Reshaping a nanobody against a halobacterial winged helix-turn-helix protein

The target is a winged helix-turn-helix domain-containing protein from Halobacteria: MTATQTDIHLSPTDEAILDEIDAHGRATTTLIARVIDKNEQHVRDRVKRLVEHGVLMTVAPHLYDRPEAARDYLPADEFDD

The starting nanobody, numbered sequentially along its chain rather than by an antibody scheme, is: QVQLVESGGGSVQAGGSLRLSCAASGVISSLVQMGWFRQAPGKQREFVAAINVRNGNAYYADSVKGRFTITRDNAKNTMYLQMDSLKPEDTAVYYCNAVDNYDPDDLDDYWGQGTQVTVSS

Predicted starting complex, target first:
């Protein structure tokens, strides 16, 4: 899928983020940081790059998933500012 | 910072086609993703399609794959959703969405006001 556009260097933290999403589905950076035991701001920084390069996508405000997961229809929660 | 204006909604019979447009303006140099969500009465807003601004790759919900096509005109900063083979189940308010990385600490979402699509049998 969109992962074929990944020509960035994946850090160990990036790999942990992706492994968590692949195992348990869409997640916020707060949840990911807690599960992989990393600083939340660091996780947020990595997620920003992963979204920029198309490795991750937003599927609702502040909720991230892999493009493959978009194959399975899932309702997105509505989040207003 | 980002303003989104949708157009192109309307009513069509099942099997028909519509083309939605979303024009982005304001501080748009930091956009990383644009897309479409929809919300039918009594249902939660759901993801429809997105396009990565940097590489142009498109992503689709399974329910619309093969029927909907998302594209972006970089020169006009306008995104389109071509909707073919429409079904009554596609009836919803369609929202344009944009995501920017201007905030160094987060990704921010912007939304249009929505455009109604009605598909009658």
């Amino acid at each position: 899928m969109t992962a074929t556009q990944t020509d960035i260097h994946l850090s160990p933290t990036d790999e942990a983020i992706l492994d968590e999403i692949d195992a348990h589905g869409r997640a916020t950076t707060t949840l990911i940081a807690r599960v992989i035991d990393k600083n939340e701001q660091h996780v947020r920084d990595r997620v920003k790059r992963l979204v920029e390069h198309g490795v991750l996508m937003t599927v609702a405000p502040h909720l991230y998933d892999r493009p493959e997961a978009a194959r399975d229809y899932l309702p997105a929660d509505e989040f207003d500012d | 910072q980002v303003q989104l204006v949708e157009s192109g909604g309307g009513s069509v019979q099942a099997g028909g086609s519509l083309r939605l447009s979303c024009a982005a303006s304001g501080v748009i140099s930091s956009l990383v993703q644009m897309g479409w969500f929809r919300q039918a009465p009594g249902k939660q807003r759901e993801f429809v399609a997105a396009i990565n601004v940097r590489n142009g790759n498109a992503y689709y919900a399974d329910s619309v794959k093969g029927r909907f096509t998302i594209t972006r005109d970089n020169a006009k900063n306008t995104m389109y959703l071509q909707m073919d083979s429409l079904k009554p189940e596609d009836t919803a308010v369609y929202y344009c969405n944009a995501v920017d990385n201007y905030d160094p600490d987060d990704l921010d979402d912007y939304w249009g006001q929505g455009t109604q699509v009605t598909v009658s049998s």

All structures and effects described here come from computation, and none has been measured.

1. What does R54Y, in the binder's CDR2, do to the starting design? Predicted affinity is lower. Arg54 lies against the target's Glu52 and hydrogen-bonds to His53 at the end of a helix, while the tyrosine variant cannot be placed reliably. A rigid, neutral ring may be a poor substitute for a flexible, positive side chain beside a glutamate.

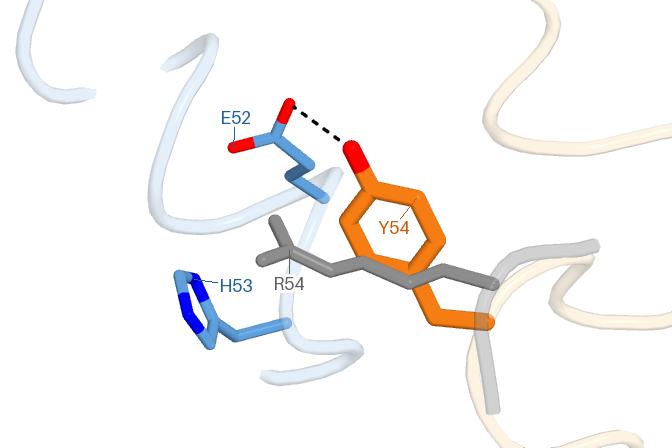
R54Y is shown near the target's Glu52 and His53, with the old side chain gray, the new one orange and target residues blue. Each close-up shows one of several predicted models, with close polar atoms joined by dashes; the text counts only contacts that most of the models share.

2. How does a small polar residue fare there, with R54T? The modelled interaction gets weaker, and the binding arrangement is uncertain. Threonine can form hydrogen bonds but has little of arginine's reach toward the target's Glu52 and His53. Both substitutes lack the charge, which suggests that it matters.

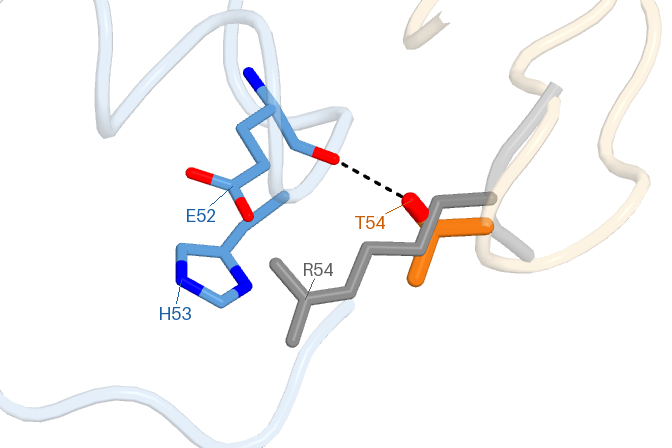
R54T is shown with the target's Glu52 and His53.

3. What follows from L107V in CDR3? The variant is expected to be a weaker binder. Leu107 nestles among the target's helix residues Lys48 and Val51 and strand residue Tyr64. Valine is also hydrophobic but shorter, so it may underfill this space, although no dependable structure confirms that.

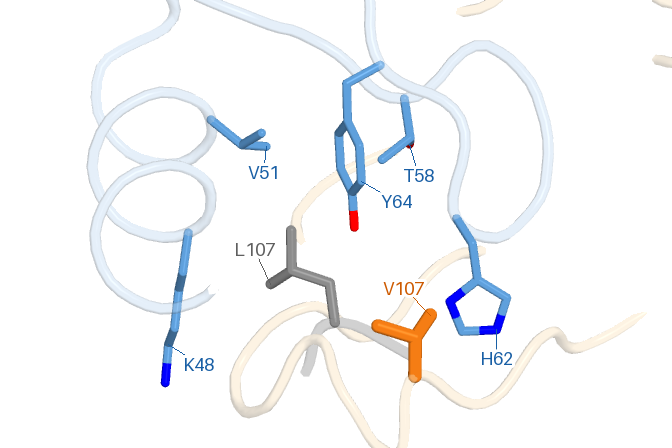
L107V is shown among the target's Lys48, Val51, Thr58, His62 and Tyr64.

4. And if Q33T in CDR1, A58I in CDR2 and P104A in CDR3 accompany L107V? Predicted affinity falls below the starting design's, with no trustworthy placement. The binder's Gln33 hydrogen-bonds to the target's Thr58, the backbone of Pro104 bonds to the target's Lys48, and Ala58 has no lasting contact. L107V is already unfavorable alone, so this says little about its companions.

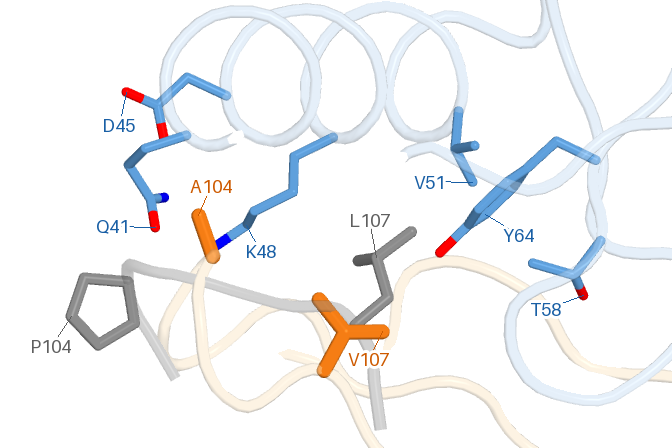
L107V and P104A are overlaid on the earlier design's pose, near the target's Lys48, Val51 and Tyr64.

5. What happens when R54T and N57D in CDR2 are combined with V99L and D109S in CDR3? The modelled interaction weakens, and the variant's position is unresolved. In the current lead, Asn57 makes no regular contact, Val99 grazes the target's Thr58, and Asp109 rests on the target's Pro61. Losing the binder's Arg54 could be explanation enough, given step 2.

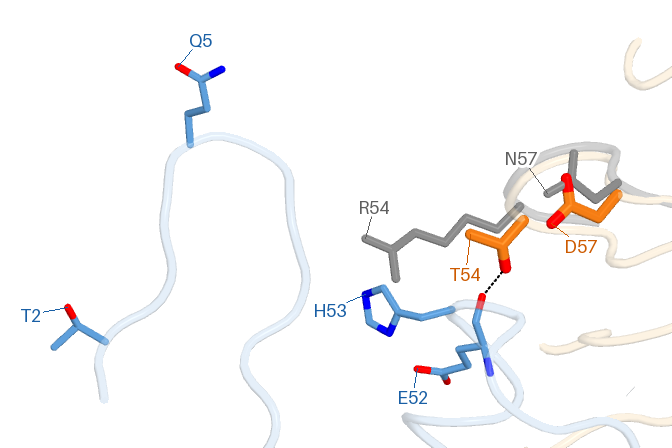
R54T and N57D are shown with the target's Gln5, Glu52 and His53.

6. How does CDR3 respond to D105N, D106E and D109R? Predicted affinity is lower. The binder's Asp105 only brushes the target's Gln41, Arg44 and Lys48, while Asp106 leans on Arg44 and Asp109 on Pro61. The set makes an acidic loop less negative and lengthens side chains, but without a reliable structure the contacts cannot identify the cause.

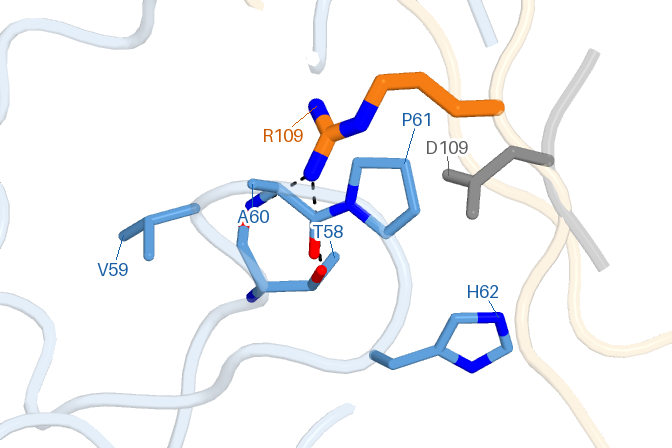
D109R is shown beside the target's Thr58, Ala60, Pro61 and His62.

7. What comes of V32G in CDR1 together with N57D, L107F and D109N? A weaker binder is expected, with its placement in doubt. Glycine removes the side chain that Val32 sets against the target's Glu52, and phenylalanine brings a rigid ring to the space by the target's Val51 and Tyr64. Either might cost something, as might the two lost or added acidic groups.

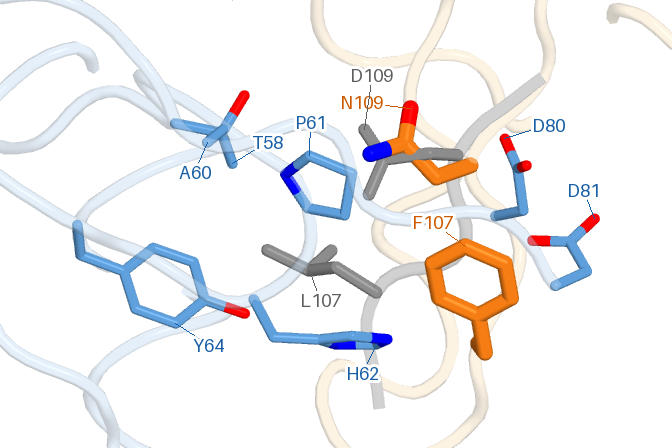
L107F and D109N are overlaid on the earlier design's pose, near the target's Thr58, Pro61, His62 and Tyr64.

8. What about V32H, N55Q and L107Y, one in each CDR? The modelled interaction is weaker, and no convincing arrangement emerges. The binder's Asn55 merely skims the target's His53 and Gly54, whereas Val32 and Leu107 make close contacts. Rings in their place could crowd the target's helix, though neither is tested separately.

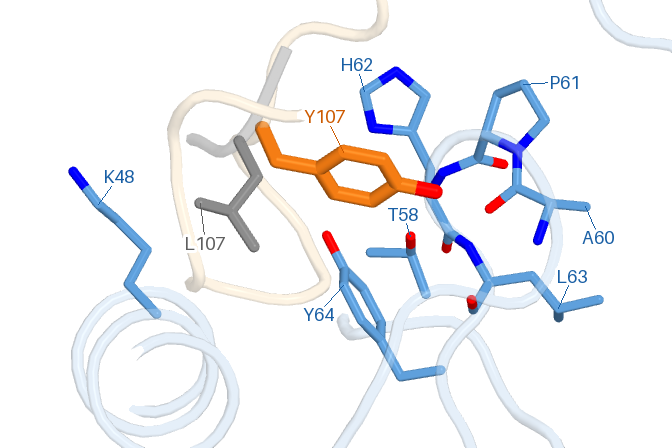
L107Y is overlaid on the earlier design's pose, near the target's Lys48, Thr58, His62 and Tyr64.

9. What does Q33T do by itself? Predicted affinity drops, and the binding geometry becomes uncertain. The binder's Gln33 hydrogen-bonds to both the backbone and the side chain of the target's Thr58. Threonine is polar too, but probably too short to reach that strand.

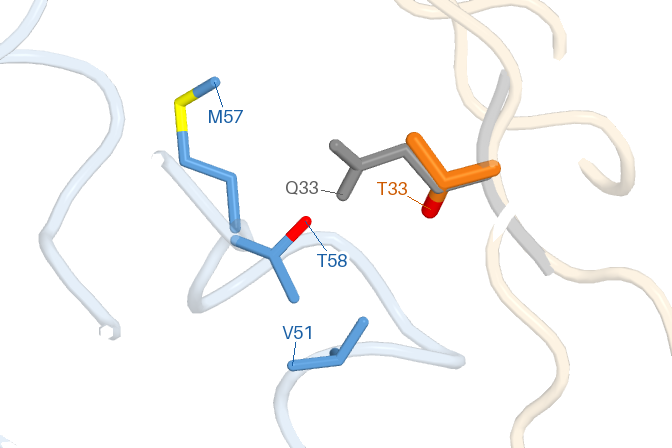
Q33T is overlaid on the earlier design's pose, beside the target's Val51, Met57 and Thr58.

10. And D105N by itself? The modelled interaction gets stronger, and this variant becomes the current lead. The binder repositions: Asn105's backbone hydrogen-bonds to the target's Gln41 and Arg44, which aspartate hardly reached, and the binder's Asn101 gains a bond to the target's Lys48. Removing an acid near basic residues might seem unhelpful, but it may let this aspartate-rich loop settle differently. The same change was part of step 6, so a losing set can hide a useful member.

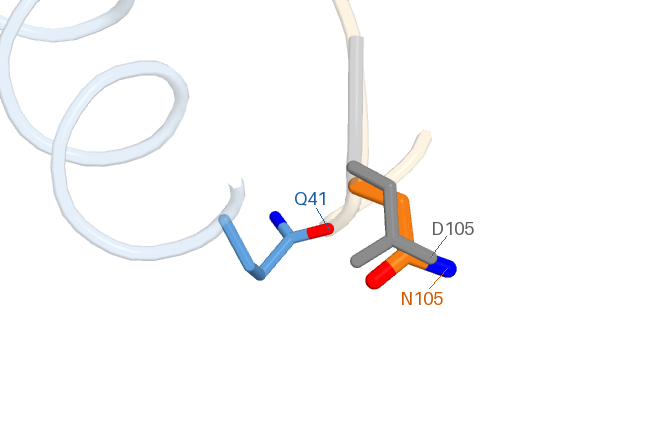
D105N is shown beside the target's Gln41.

11. How does the current lead take Q33S, R54N, V99N and D109I? Predicted affinity is much lower, with no credible placement. The binder's Arg54, now salt-bridged to the target's Glu52, loses its charge, and Gln33 is shortened opposite the target's Thr58. Both echo earlier losses, although the changes facing Thr58 from position 99 and Pro61 from position 109 may contribute.

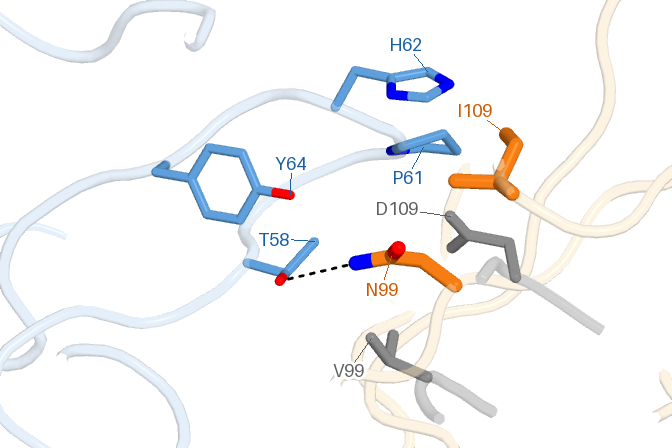
D109I and V99N are shown with the target's Thr58, Pro61, His62 and Tyr64.

12. What is the effect of Y59G in CDR2 with N105S and D109H? This is expected to be a much stronger binder, and all three changes carry forward. His109 keeps aspartate's contact with the target's Pro61 and adds packing and a hydrogen bond to Thr58. Gly59 largely gives up tyrosine's contact with the target's Met57 and Pro67, but the binder's Gln33 and Ala50 now meet Met57, and its framework Phe47 meets the target's Val59. Ser105 only grazes the target's helix, the Arg54 salt bridge goes, and the binder's Asn101 and Asp106 lose bonds to Lys48. A closer fit along the target's strand plausibly outweighs these losses, though no single change can be credited.

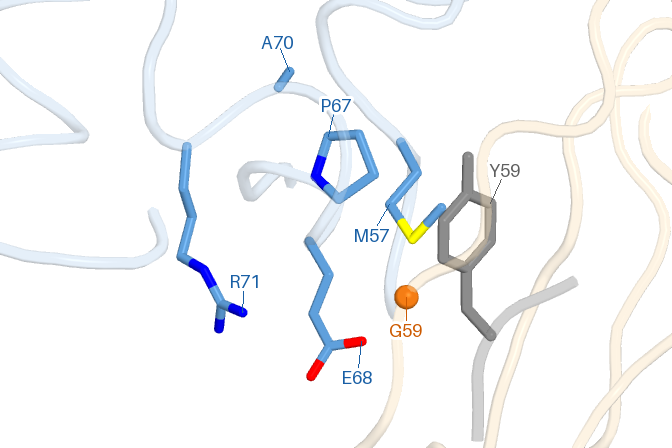
Y59G is shown with the target's Met57, Pro67, Glu68, Ala70 and Arg71.

13. Where do A50L and G59D in CDR2, plus N101M and D106S in CDR3, take the design? The modelled interaction gets far weaker, and the complex is poorly defined. Leucine may crowd the target's Met57, which Ala50 touches, and Asp59 could repel the target's Glu68. Methionine cannot reproduce Asn101's side-chain bond to the target's Glu52, while Asp106 has only a faint Lys48 contact to lose. These possibilities cannot be separated.

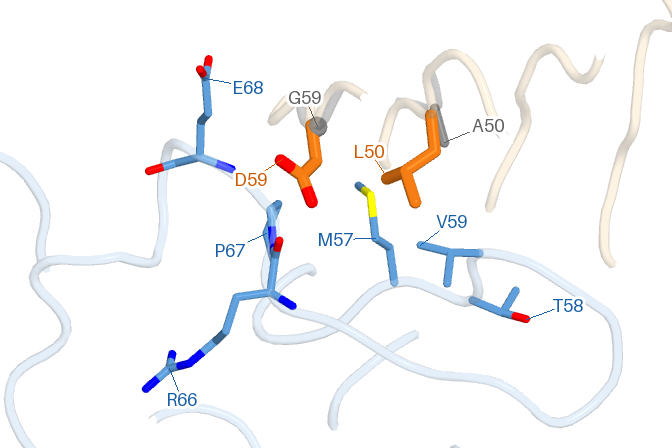
G59D and A50L are overlaid on the earlier design's pose, near the target's Met57, Pro67 and Glu68.

14. What if CDR3 receives V99L, N101H, D103W and P104Y? Predicted affinity falls sharply, with no dependable structure. In the current lead, Val99 sits against the target's Thr58, and the backbones of Asn101, Asp103 and Pro104 bond to the target's Lys48. Larger side chains and the loss of proline's rigidity may disturb the loop shape these bonds need.

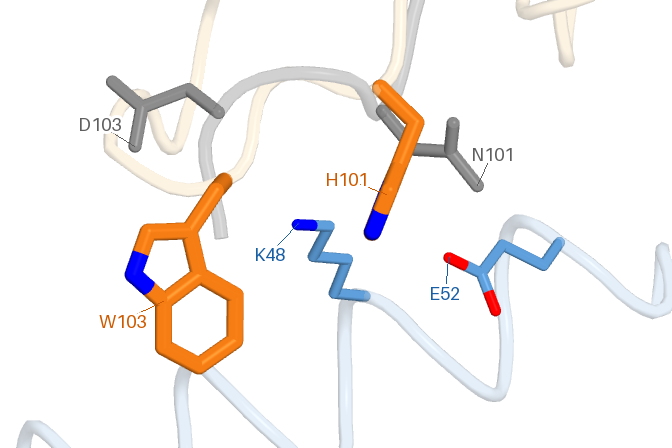
N101H and D103W are overlaid on the earlier design's pose, beside the target's Lys48 and Glu52.

15. What does L107T do to the current lead? It is expected to be a weaker binder. Leucine's snug contact with the target's Lys48 and Val51 gives way to a light touch on Lys48 and Tyr64. The binder's Asn101 draws closer to Lys48, apparently without making up the difference. As with valine, a shorter side chain seems to underfill the site in this arrangement.

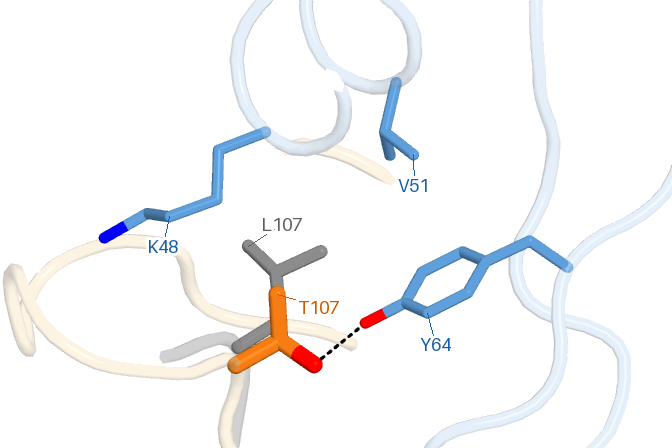
L107T is shown with the target's Lys48, Val51 and Tyr64.

16. What does N52A in CDR2 bring? Predicted affinity is essentially unchanged, so the current lead stays. Asn52 hydrogen-bonds to the backbone of the target's Val51 and Glu52, whereas alanine just skims Gly54 and Met57. The binder's Arg54 gains a salt bridge to the target's Asp7, which may offset the loss.

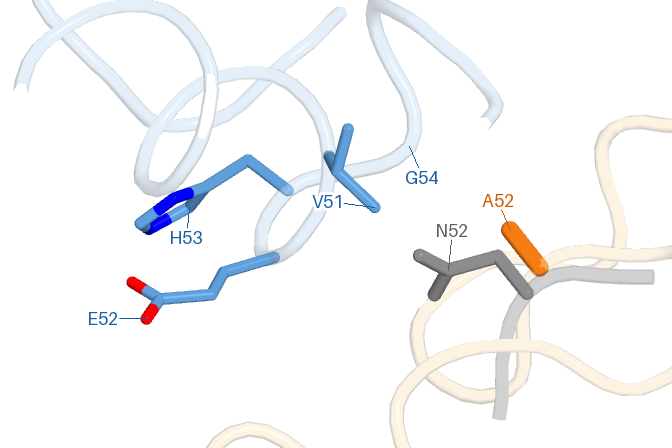
N52A is shown with the target's Val51, Glu52, His53 and Gly54.

17. What happens when N52A and L107T are joined by Y102S and D103G in CDR3? The modelled interaction gets stronger, and all four changes are kept. The binder shifts, and Thr107 trades leucine's packing for side-chain and backbone hydrogen bonds to the target's Tyr64. Gly103 retains the backbone bond to the target's Lys48, the binder's Ser105 adds another, and Asp106 reaches the target's Thr29 and His62. Ala52 again makes only light contact, and position 102 has no lasting contact before or after. The binder's Asn101 lets go of Glu52, and its Ala58 loses a backbone bond to the target's Glu68. Glycine's flexibility may let the loop reshape so that threonine finds a partner, but the changes can only be credited together.

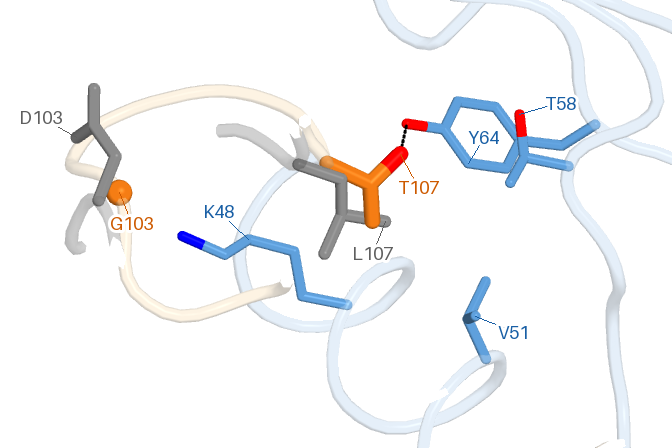
L107T and D103G are shown with the target's Lys48, Val51, Thr58 and Tyr64.

The design from step 17 is the best overall. It carries N52A, Y59G, Y102S, D103G, D105S, L107T and D109H, has a confidently modelled interface, and is expected to be a much stronger binder than the start.

Its sequence is: QVQLVESGGGSVQAGGSLRLSCAASGVISSLVQMGWFRQAPGKQREFVAAIAVRNGNAGYADSVKGRFTITRDNAKNTMYLQMDSLKPEDTAVYYCNAVDNSGPSDTDHYWGQGTQVTVSS

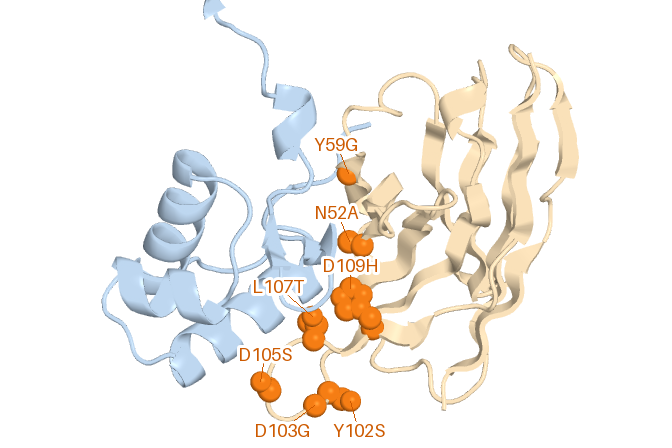
The final complex is shown with the target pale blue, the binder pale orange and side chains that differ from the start as orange spheres.

The predictions favor a binder that fits closely along the target's stretch from Met57 to Pro61. The binder's framework Phe37 and Phe47 cover the target's Val59, small Ala50 meets Met57, Val99 meets Thr58, and Gln33 supplies a long polar side chain to Thr58's backbone. Histidine at 109 and glycine at 59 suit this surface, on the evidence of a combined change.

Along the target's helix, they favor compact Val32 against Val51 and Glu52, and a long, positive Arg54 that reaches His53 and Asp7. CDR3 does best with a neutral residue at 105, backbone groups offered to the target's Lys48, and Asp106 reaching the target's Thr29 and His62. Position 107 depends on context: leucine is preferred where it packs against the helix, and threonine only in the reshaped loop, where it bonds to the target's Tyr64.

The predictions argue against replacing the binder's Arg54 with a neutral residue, shortening Gln33, or shrinking Leu107 in isolation. More tentatively, since these appear only in combinations, they disfavor bulky side chains at positions 32, 50 and 107 and in the CDR3 turn facing the target's Lys48.